# Reading an antibody interface, swap by swap

The target was a proteasome subunit beta from Pentapetalae, possibly a single domain of that protein, and the binder was an antibody Fv. All structures and binding effects here were model predictions, and experiments might show something different.

Target sequence: MESVDDFRRMTKLRECVFGLVGDGFVIAAADASPGYNFTGDNTTEDKITVLDSHKLVAAVGFPADRHKIMHSIEDNWDGITWATESTANFIRAKLNNALNNGEVERLSMLVAGYDEVEGPSLYHIDGNASMKKVEKGVFDGNGCYYNLRMVNNRYDRRMSLEDAIRLVDDCMAELKSRRVMKTPYYGVKIVDKDGVRVHIPVQNCVIRSSR

Starting design: VH: QVQLQESGAELVRPGASVKLSCKASGYTFTRYLMNWVKQRPGQGLEWIGNILHSNGNTNYNQKFKDKATLTVDKSSNTAYIQLSSPTSEDSAVYYCTRQYDPDEYWGQGTTLTVSA VL: DIQLTQSPALMSASPGEKVTMTCSASSSVFSMYWYQQKPRSSPKPWIYLTSNLKSGVPARFSGSGSGTSYSLTISSMEAEDAATYYCQQSKKRRRTFGGGTKLELK

Computed backbone of the complex, before any changes:
Amino acid sequence: MESVDDFRRMTKLRECVFGLVGDGFVIAAADASPGYNFTGDNTTEDKITVLDSHKLVAAVGFPADRHKIMHSIEDNWDGITWATESTANFIRAKLNNALNNGEVERLSMLVAGYDEVEGPSLYHIDGNASMKKVEKGVFDGNGCYYNLRMVNNRYDRRMSLEDAIRLVDDCMAELKSRRVMKTPYYGVKIVDKDGVRVHIPVQNCVIRSSR
Amino acid sequence: QVQLQESGAELVRPGASVKLSCKASGYTFTRYLMNWVKQRPGQGLEWIGNILHSNGNTNYNQKFKDKATLTVDKSSNTAYIQLSSPTSEDSAVYYCTRQYDPDEYWGQGTTLTVSA
Amino acid sequence: DIQLTQSPALMSASPGEKVTMTCSASSSVFSMYWYQQKPRSSPKPWIYLTSNLKSGVPARFSGSGSGTSYSLTISSMEAEDAATYYCQQSKKRRRTFGGGTKLELK
């Protein structure tokens, strides 16, 4: 199982996922790198999957593990009948089973949603399939400690959505400036009472200008 | 205060089409599936099908595909099941139910009797 | 569609006895749901996602299982527990119910 090649593959995963819970909303952000298996410099991947009108899942880890688990979730998805917490439990059970069977080695996930009764909620499922409800924010992936200070200093439970998006953009910009992410591009999605929508980061628009 | 209010008991002759209703209140109707379940006297539960209020898309148990037609009236937040050419085999209690774990609600049931 | 077989179809228990009933699926399922039904009443959701009790369900009830084998257990029978219990699974928005287990007070 272990080999000398495993040690020499200590190339850090240059991927990150970030979630933030606000008053009436949840924001999920993730870098757009397809991981160490991609073959093109301009290739990007949307790591924030819309499960239904009011639920999102985002993942960080080995690309093969991400794709395998997301495929399994989609094949067995019946989540229009599940609230966000039940959805998170379903995903945790899928990850746990795959870990125990040796089908997945390294993957952690965020599950975000908005329910009429519970309101906004965010769940973190770590690489051991341990699930935790997130009250403020969570980061997973390489270099996430750079964001903890910024969030601790600026987070307010009553902050506007616009201020929360700015905080997310600033966190991702910090990771870019520190060369944590392999690509300058990242995705942002928001879920609130009206459902899921995409936020297009200003960096992506400016950087993608073509001549 | 989610409520699913079903129509009252029906007595019909064989072959006379019948339409049962389920009026929903206390939640956002367009977000959820409405399921219909049949239970004959002294028998178990059978899933008939479901309908999504927002777009009218349906899924049917193959057993009921030629028997039942599910529809919705969005303006009144009411789901319907229409039974074609009823026979004595269609005499049962018909439930509407909305599942969204952990929350699941059932109507009180509508008794349909098909007799000559 | 997946077939669910409940066993036994009928059983009796005295107050205080441990009760276990089973639900067997024709192929592997993710989770199992359980409903309690008393005469002249609609089914009541009882256990969701295999092991989670609905609000108001007494703690003496529990659910367990995985794959094709699931069970509902009452740690100590009480008179009010006499009812018919149905299992149910859902896959791709299609539902299947078991035939039911009728539990009677001995």
């Amino acid at each position: 199982m272990e080999s000398v090649d495993d040690f020499r593959r200590m190339t850090k995963l240059r991927e990150c996922v970030f979630g933030l819970v606000g008053d009436g909303f949840v924001i999920a952000a993730a870098d757009a790198s397809p991981g160490y298996n991609f073959t093109g410099d301009n290739t990007t991947e949307d790591k924030i999957t819309v499960l239904d009108s009011h639920k999102l899942v985002a993942a960080v880890g080995f690309p093969a593990d991400r794709h395998k688990i997301m495929h399994s979730i989609e094949d067995n998805w019946d989540g229009i009948t599940w609230a966000t917490e039940s959805t998170a439990n379903f995903i945790r059970a899928k990850l746990n089973n795959a870990l125990n069977n040796g089908e997945v080695e390294r993957l952690s996930m965020l599950v975000a949603g908005y329910d009429e009764v519970e309101g906004p909620s965010l769940y973190h499922i770590d690489g051991n399939a341990s699930m935790k409800k997130v009250e403020k924010g969570v980061f997973d992936g390489n270099g996430c400690y750079y964001n903890l200070r910024m969030v601790n200093n600026r987070y307010d439970r009553r902050m506007s959505l616009e201020d929360a998006i700015r905080l997310v953009d600033d966190c991702m910009a910090e990771l870019k400036s520190r060369r944590v992410m392999k690509t300058p591009y990242y995705g942002v999605k928001i879920v609130d009472k009206d459902g899921v929508r995409v936020h297009i980061p200003v960096q992506n628009c400016v950087i993608r200008s073509s001549r | 205060q989610v409520q699913l209010q079903e129509s009252g008991a029906e007595l019909v002759r064989p072959g006379a089409s019948v339409k049962l209703s389920c009026k929903a209140s206390g939640y956002t109707f367009t977000r959820y599936l409405m399921n219909w379940v049949k239970q004959r006297p002294g028998q178990g539960l059978e899933w008939i099908g479901n309908i999504l209020h927002s777009n009218g898309n349906t899924n049917y148990n193959q057993k009921f595909k030629d028997k039942a037609t599910l529809t919705v009236d969005k303006s009144s937040n009411t789901a319907y099941i229409q039974l074609s050419s009823p026979t004595s085999e269609d005499s049962a209690v018909y439930y509407c139910t909305r599942q969204y774990d952990p929350d699941e609600y059932w109507g009180q049931g509508t008794t349909l009797t098909v007799s000559a | 569609d997946i077939q669910l077989t409940q066993s036994p179809a009928l059983m009796s228990a005295s107050p205080g006895e441990k009760v276990t009933m089973t639900c067997s699926a024709s192929s592997s399922v993710f989770s199992m749901y359980w409903y309690q039904q008393k005469p002249r009443s609609s089914p009541k959701p009882w256990i969701y996602l295999t092991s989670n009790l609905k609000s108001g369900v007494p703690a003496r009830f529990s659910g367990s299982g995985s794959g094709t084998s699931y069970s509902l257990t009452i740690s100590s029978m009480e008179a009010e527990d006499a009812a018919t219990y149905y299992c149910q699974q859902s896959k791709k928005r299609r539902r299947t119910f078991g035939g039911g287990t009728k539990l009677e007070l001995k």

Residues are numbered sequentially along each chain, without an antibody numbering scheme.

The starting Fv sat across the target loop containing Asp78, Ile80, Thr81, Trp82 and Ala83. Heavy-chain Tyr100 and Asp101 lay along it, and heavy-chain Leu33 and Leu52 met its Ile80. To one side, CDR-H1 reached the target's His54, Tyr114 and Glu116. To the other, light-chain CDR-L3 hydrogen-bonded to the target's Asp78, while light-chain Phe30 and Leu49 rested near the helix carrying the target's Ser86 and Phe90.

In each round, a script made a swap in the incumbent, the best design so far, and the two were compared.

## Round 1: heavy-chain Y32L

With Y32L in CDR-H1, predicted binding was much weaker. Heavy-chain Tyr32 had lain against the target's Glu116 and hydrogen-bonded to it. Leucine has neither the ring nor the hydroxyl, which may explain why no reliable placement was found for the variant.

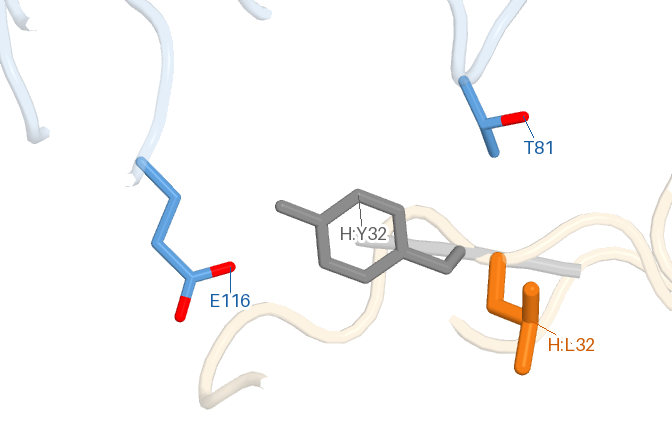
Heavy-chain Y32L near the target's Thr81 and Glu116, with the old side chain gray, the new one orange and target residues blue. Each close-up shows one of several predicted models, with close polar atoms joined by dashes; some don't hold up in repeat predictions, and the text doesn't count them.

## Round 2: heavy-chain Y27I

Y27I, also in CDR-H1, came out far behind in the prediction. Heavy-chain Tyr27 had only grazed the target's Glu116, yet with isoleucine the complex could not be modelled with confidence. So slight a contact did not explain the loss, though a branched, nonpolar side chain may have suited this loop poorly.

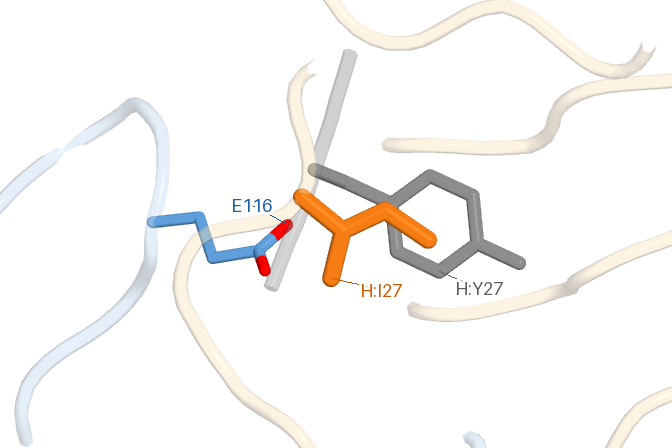
Heavy-chain Y27I beside the target's Glu116.

## Round 3: light-chain S90K

The CDR-L3 variant S90K was expected to be a much weaker binder. Light-chain Ser90 had hydrogen-bonded to the target's Asp78, and the lysine version had no dependable binding position. A positive charge looks attractive beside an aspartate, but lysine was perhaps too long for a place that serine fitted.

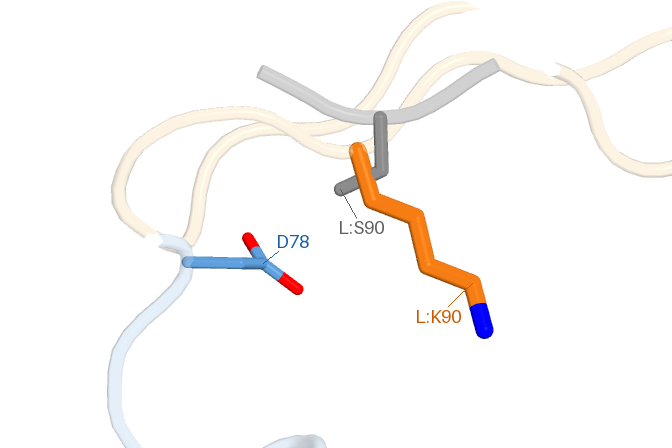
Light-chain S90K beside the target's Asp78.

## Round 4: light-chain R95H

R95H, further along CDR-L3, sharply weakened predicted binding. Light-chain Arg95 had made only glancing contact with the target's Thr81, but histidine left the docking uncertain. The contacts offered little explanation; arginine's reach or charge may have mattered near the target's acidic Asp78.

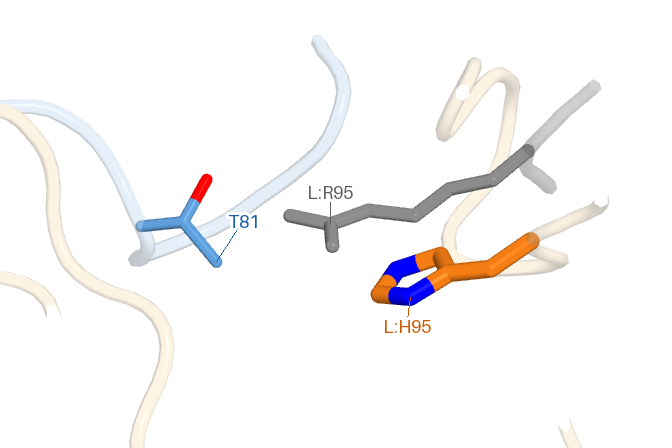
Light-chain R95H near the target's Thr81.

## Round 5: heavy-chain D101G

The prediction put D101G, in CDR-H3, far behind the incumbent. Heavy-chain Asp101 had formed backbone-to-backbone hydrogen bonds with the target's Thr81 and Ala83 and leaned on its Trp82. The glycine variant yielded no trustworthy complex. Glycine can still make backbone bonds, so the missing side chain or a more flexible loop was the likelier cause.

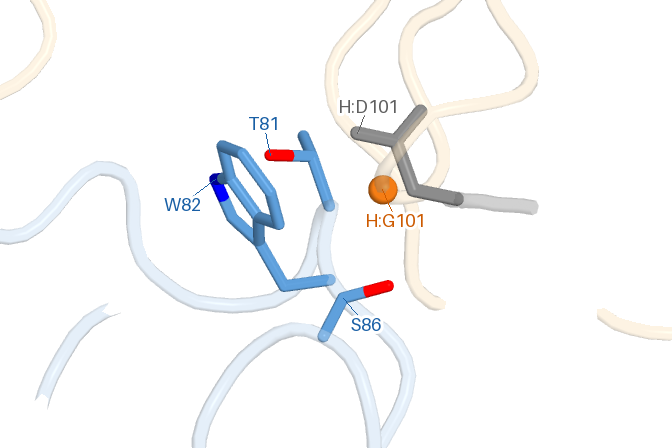
Heavy-chain D101G with the target's Thr81, Trp82 and Ser86.

## Round 6: heavy-chain D103T

D103T, also in CDR-H3, left predicted binding about the same. Heavy-chain Asp103 had brushed the target's Val117, and threonine made no consistent contact. Heavy-chain Arg31 also lost its hydrogen bond to the backbone of the target's Tyr114. Neither interaction appeared essential, but with no gain the swap was dropped.

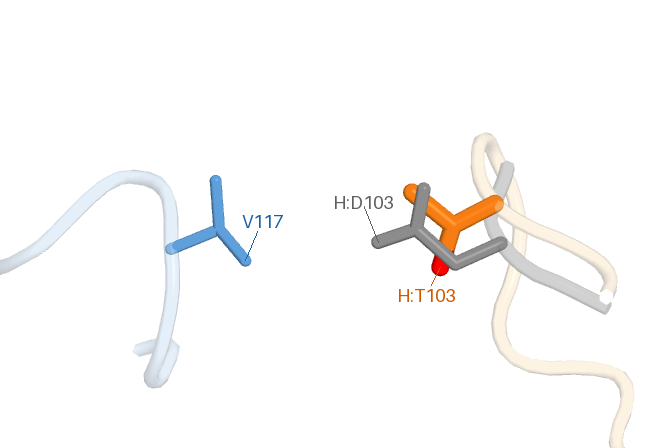
Heavy-chain D103T near the target's Val117.

## Round 7: heavy-chain Y100M

Predicted binding was far weaker with Y100M in CDR-H3. Heavy-chain Tyr100 had covered the target's Ile80 through Ala83 and hydrogen-bonded to its Asp115 and the backbone of its Trp82. With methionine, no convincing arrangement emerged. A flexible, largely nonpolar chain probably could not replace both a flat ring and a hydroxyl.

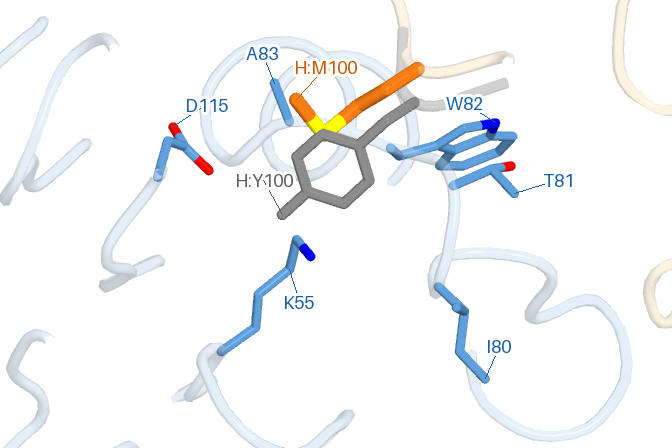
Heavy-chain Y100M with the target's Lys55, Ile80 through Ala83, and Asp115.

## Round 8: light-chain S90R

S90R came out far behind in the prediction. Where light-chain Ser90 had hydrogen-bonded to the target's Asp78, arginine scarcely reached it. Light-chain Arg95 gained a salt bridge to that aspartate, and light-chain Lys92 a hydrogen bond to the backbone of the target's Asp75, but these did not compensate. Together with round 3, this suggested that long, positive side chains fitted poorly here.

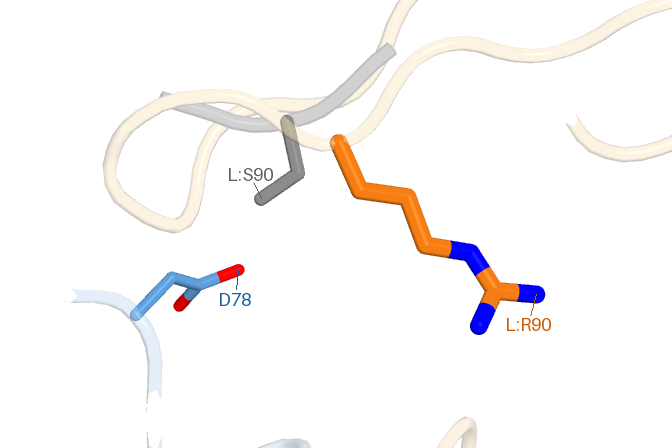
Light-chain S90R beside the target's Asp78.

## Round 9: heavy-chain Y27N

Y27N was expected to be a stronger binder and became the incumbent. Heavy-chain Asn27, like the tyrosine before it, only skimmed the target's Glu116, but the Fv shifted. Heavy-chain Phe29 now rested against that glutamate, and heavy-chain Tyr100 against the target's Asp115. Meanwhile, heavy-chain Thr28 lost its hydrogen bonds to the target's Glu116, and heavy-chain Arg31 lost its bond to the target's Tyr114 and approached the like-charged Lys55 of the target.

The benefit therefore seemed indirect. A small polar residue may have let CDR-H1 settle in a way that neither tyrosine nor isoleucine allowed.

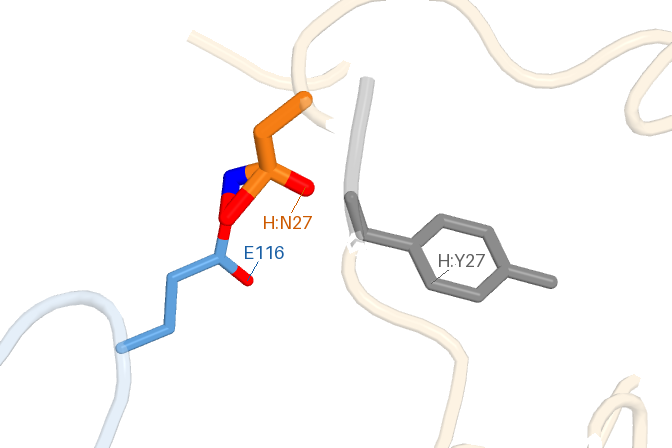
Heavy-chain Y27N beside the target's Glu116.

## Round 10: light-chain Y48K

The framework swap Y48K, made on the Y27N design, left predicted binding much weaker. Light-chain Tyr48 had just reached the target's Glu85, whereas lysine found no lasting contact despite its opposite charge. The Fv moved: light-chain Lys92 gained a backbone hydrogen bond to the target's Asp78, while heavy-chain Tyr100 lost its hold on the target's Trp82 and its packing against the target's Asp115. The framework ring may have supported the nearby binding loops.

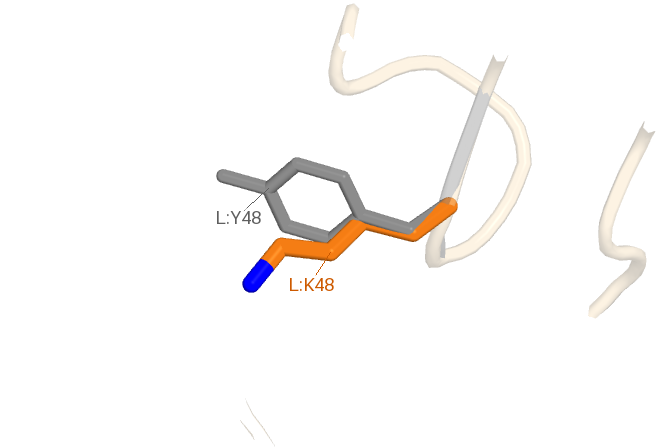
Light-chain Y48K, with the old binder laid onto the new pose and no target residue close enough to draw.

## Round 11: heavy-chain P102H

P102H in CDR-H3 came out ahead in the prediction and was carried forward with Y27N. Heavy-chain Pro102 had lightly touched the target's Ala83, Glu85 and Ser86; histidine instead lay against the target's Trp82, a plausible partner for its ring. The Fv shifted again, bringing heavy-chain Phe29 against the target's Val117 and letting heavy-chain Thr30 hydrogen-bond to the target's Glu116 through backbone and side chain.

Heavy-chain Tyr100 gave up its contacts with the target's Thr81 and Trp82. Losing its Trp82 contacts was thus not always costly, perhaps because histidine now covered that residue.

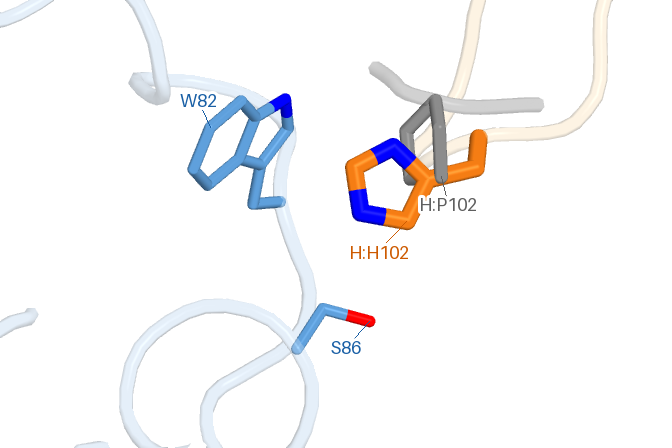
Heavy-chain P102H with the target's Trp82 and Ser86, the old binder laid onto the new pose.

## Round 12: light-chain R94K

R94K in CDR-L3 made no clear difference to predicted binding, so the incumbent stayed. Light-chain Arg94 had been at the fringe of the target's Asp78, and lysine had no steady partner. Keeping the charge while losing a marginal contact apparently cost little.

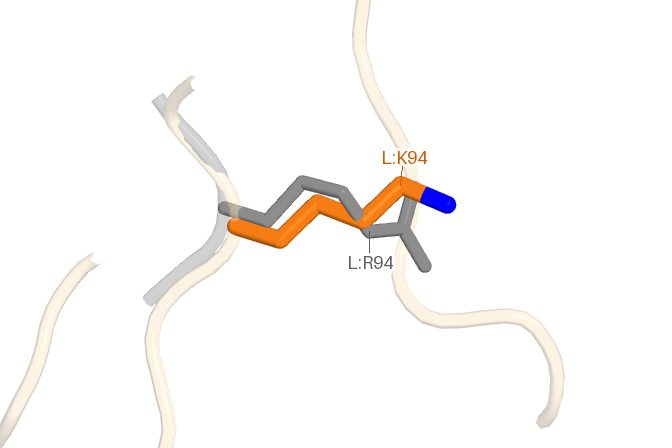
Light-chain R94K, with no target residue close enough to draw.

## Round 13: light-chain F30Y

F30Y in CDR-L1 came out level in the prediction and was not kept. Light-chain Phe30 had nestled against the target's Phe90 and Lys94. Tyrosine retained the lysine contact but exchanged the phenylalanine for the target's Asn76, which it touched and hydrogen-bonded to. The polar gain seemed to balance the lost aromatic packing.

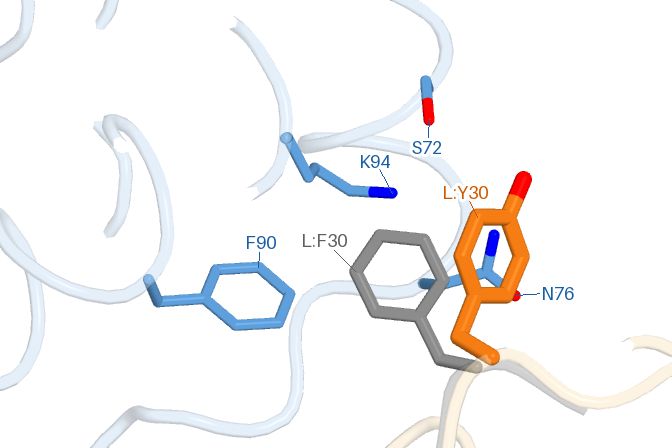
Light-chain F30Y among the target's Ser72, Asn76, Phe90 and Lys94.

## Round 14: heavy-chain D101G

D101G, now tried on the Y27N/P102H design, was expected to be a weaker binder. Glycine kept backbone hydrogen bonding with the target's Thr81 but lost the aspartate's packing against the target's Trp82 and Ala83 and its hydrogen bond to the target's Ser86. The penalty was smaller than in round 5, yet both results suggested that the side chain contributed.

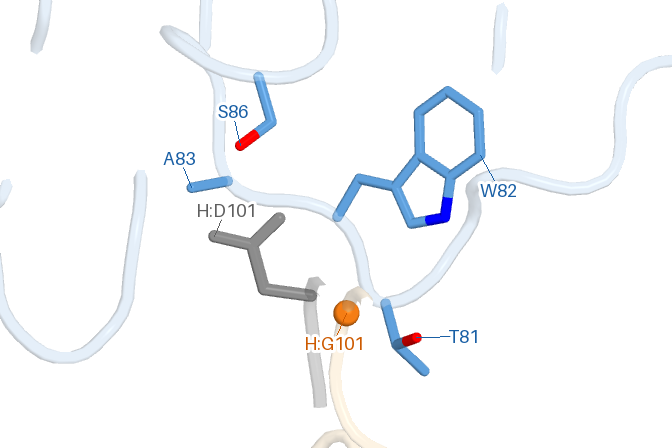
Heavy-chain D101G with the target's Thr81, Trp82, Ala83 and Ser86.

## Round 15: heavy-chain L33S

Predicted binding was weaker with L33S in CDR-H1. In the incumbent, heavy-chain Leu33 pressed against the target's Thr81, which serine hardly reached. Heavy-chain Asp101 gained a hydrogen bond to the backbone of the target's Ala83, while light-chain Lys92 lost its backbone bond to the target's Asp78. Leucine's nonpolar bulk probably filled space that serine left open.

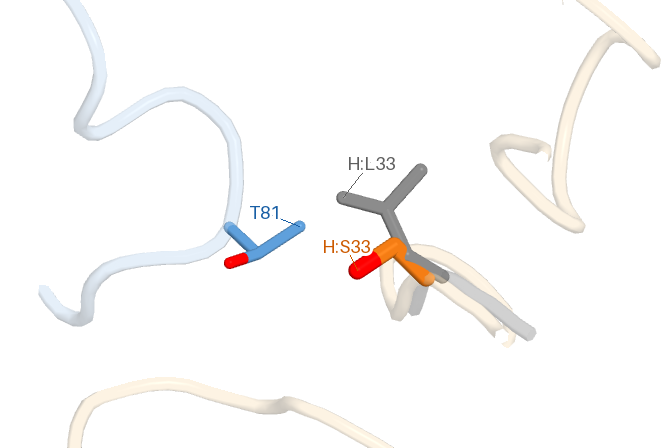
Heavy-chain L33S beside the target's Thr81.

## The resulting design

The best design carried heavy-chain Y27N/P102H and an unchanged light chain. Its predicted binding was far stronger than that of the start, and its interface was modelled with confidence.

Final design: VH: QVQLQESGAELVRPGASVKLSCKASGNTFTRYLMNWVKQRPGQGLEWIGNILHSNGNTNYNQKFKDKATLTVDKSSNTAYIQLSSPTSEDSAVYYCTRQYDHDEYWGQGTTLTVSA VL: DIQLTQSPALMSASPGEKVTMTCSASSSVFSMYWYQQKPRSSPKPWIYLTSNLKSGVPARFSGSGSGTSYSLTISSMEAEDAATYYCQQSKKRRRTFGGGTKLELK

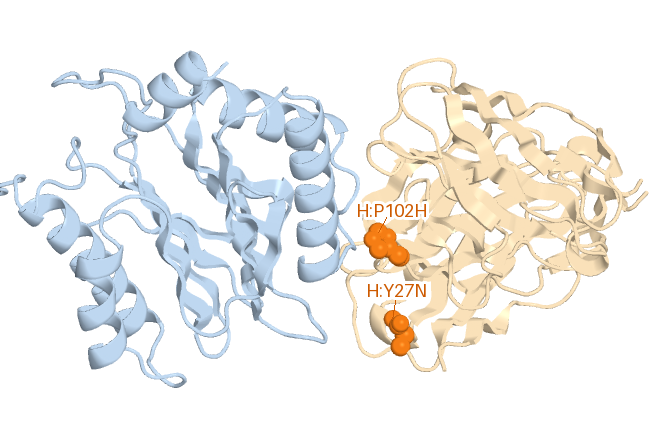
The whole final complex, with the target pale blue, the binder pale orange and the side chains that differ from the start as orange spheres.

## What this target wants

The predictions favored close coverage of the target loop from Asp78 to Ala83. Heavy-chain Leu33 and Leu52 supplied nonpolar bulk at its Thr81 and Ile80, while heavy-chain Asp101 and His102 covered its Trp82. The target's Asp78 was held by hydrogen bonds from small light-chain Ser90 and the backbone of light-chain Lys92 and Arg93.

On one flank, the target's Glu116 was engaged by the ring of heavy-chain Phe29 and hydrogen bonds from heavy-chain Thr30 and Arg31, with small, polar asparagine preferred at heavy-chain position 27. On the other, the target's helical Phe90 and Lys94 met an aromatic ring at light-chain position 30, where tyrosine did about as well as phenylalanine.

The predictions disfavored long, positive side chains at light-chain position 90, glycine at heavy-chain 101, serine at heavy-chain 33 and isoleucine at heavy-chain 27. They also favored keeping heavy-chain Tyr32 and Tyr100 and light-chain Tyr48 and Arg95, although each was tested against only one substitute and none was a main contact in the final complex.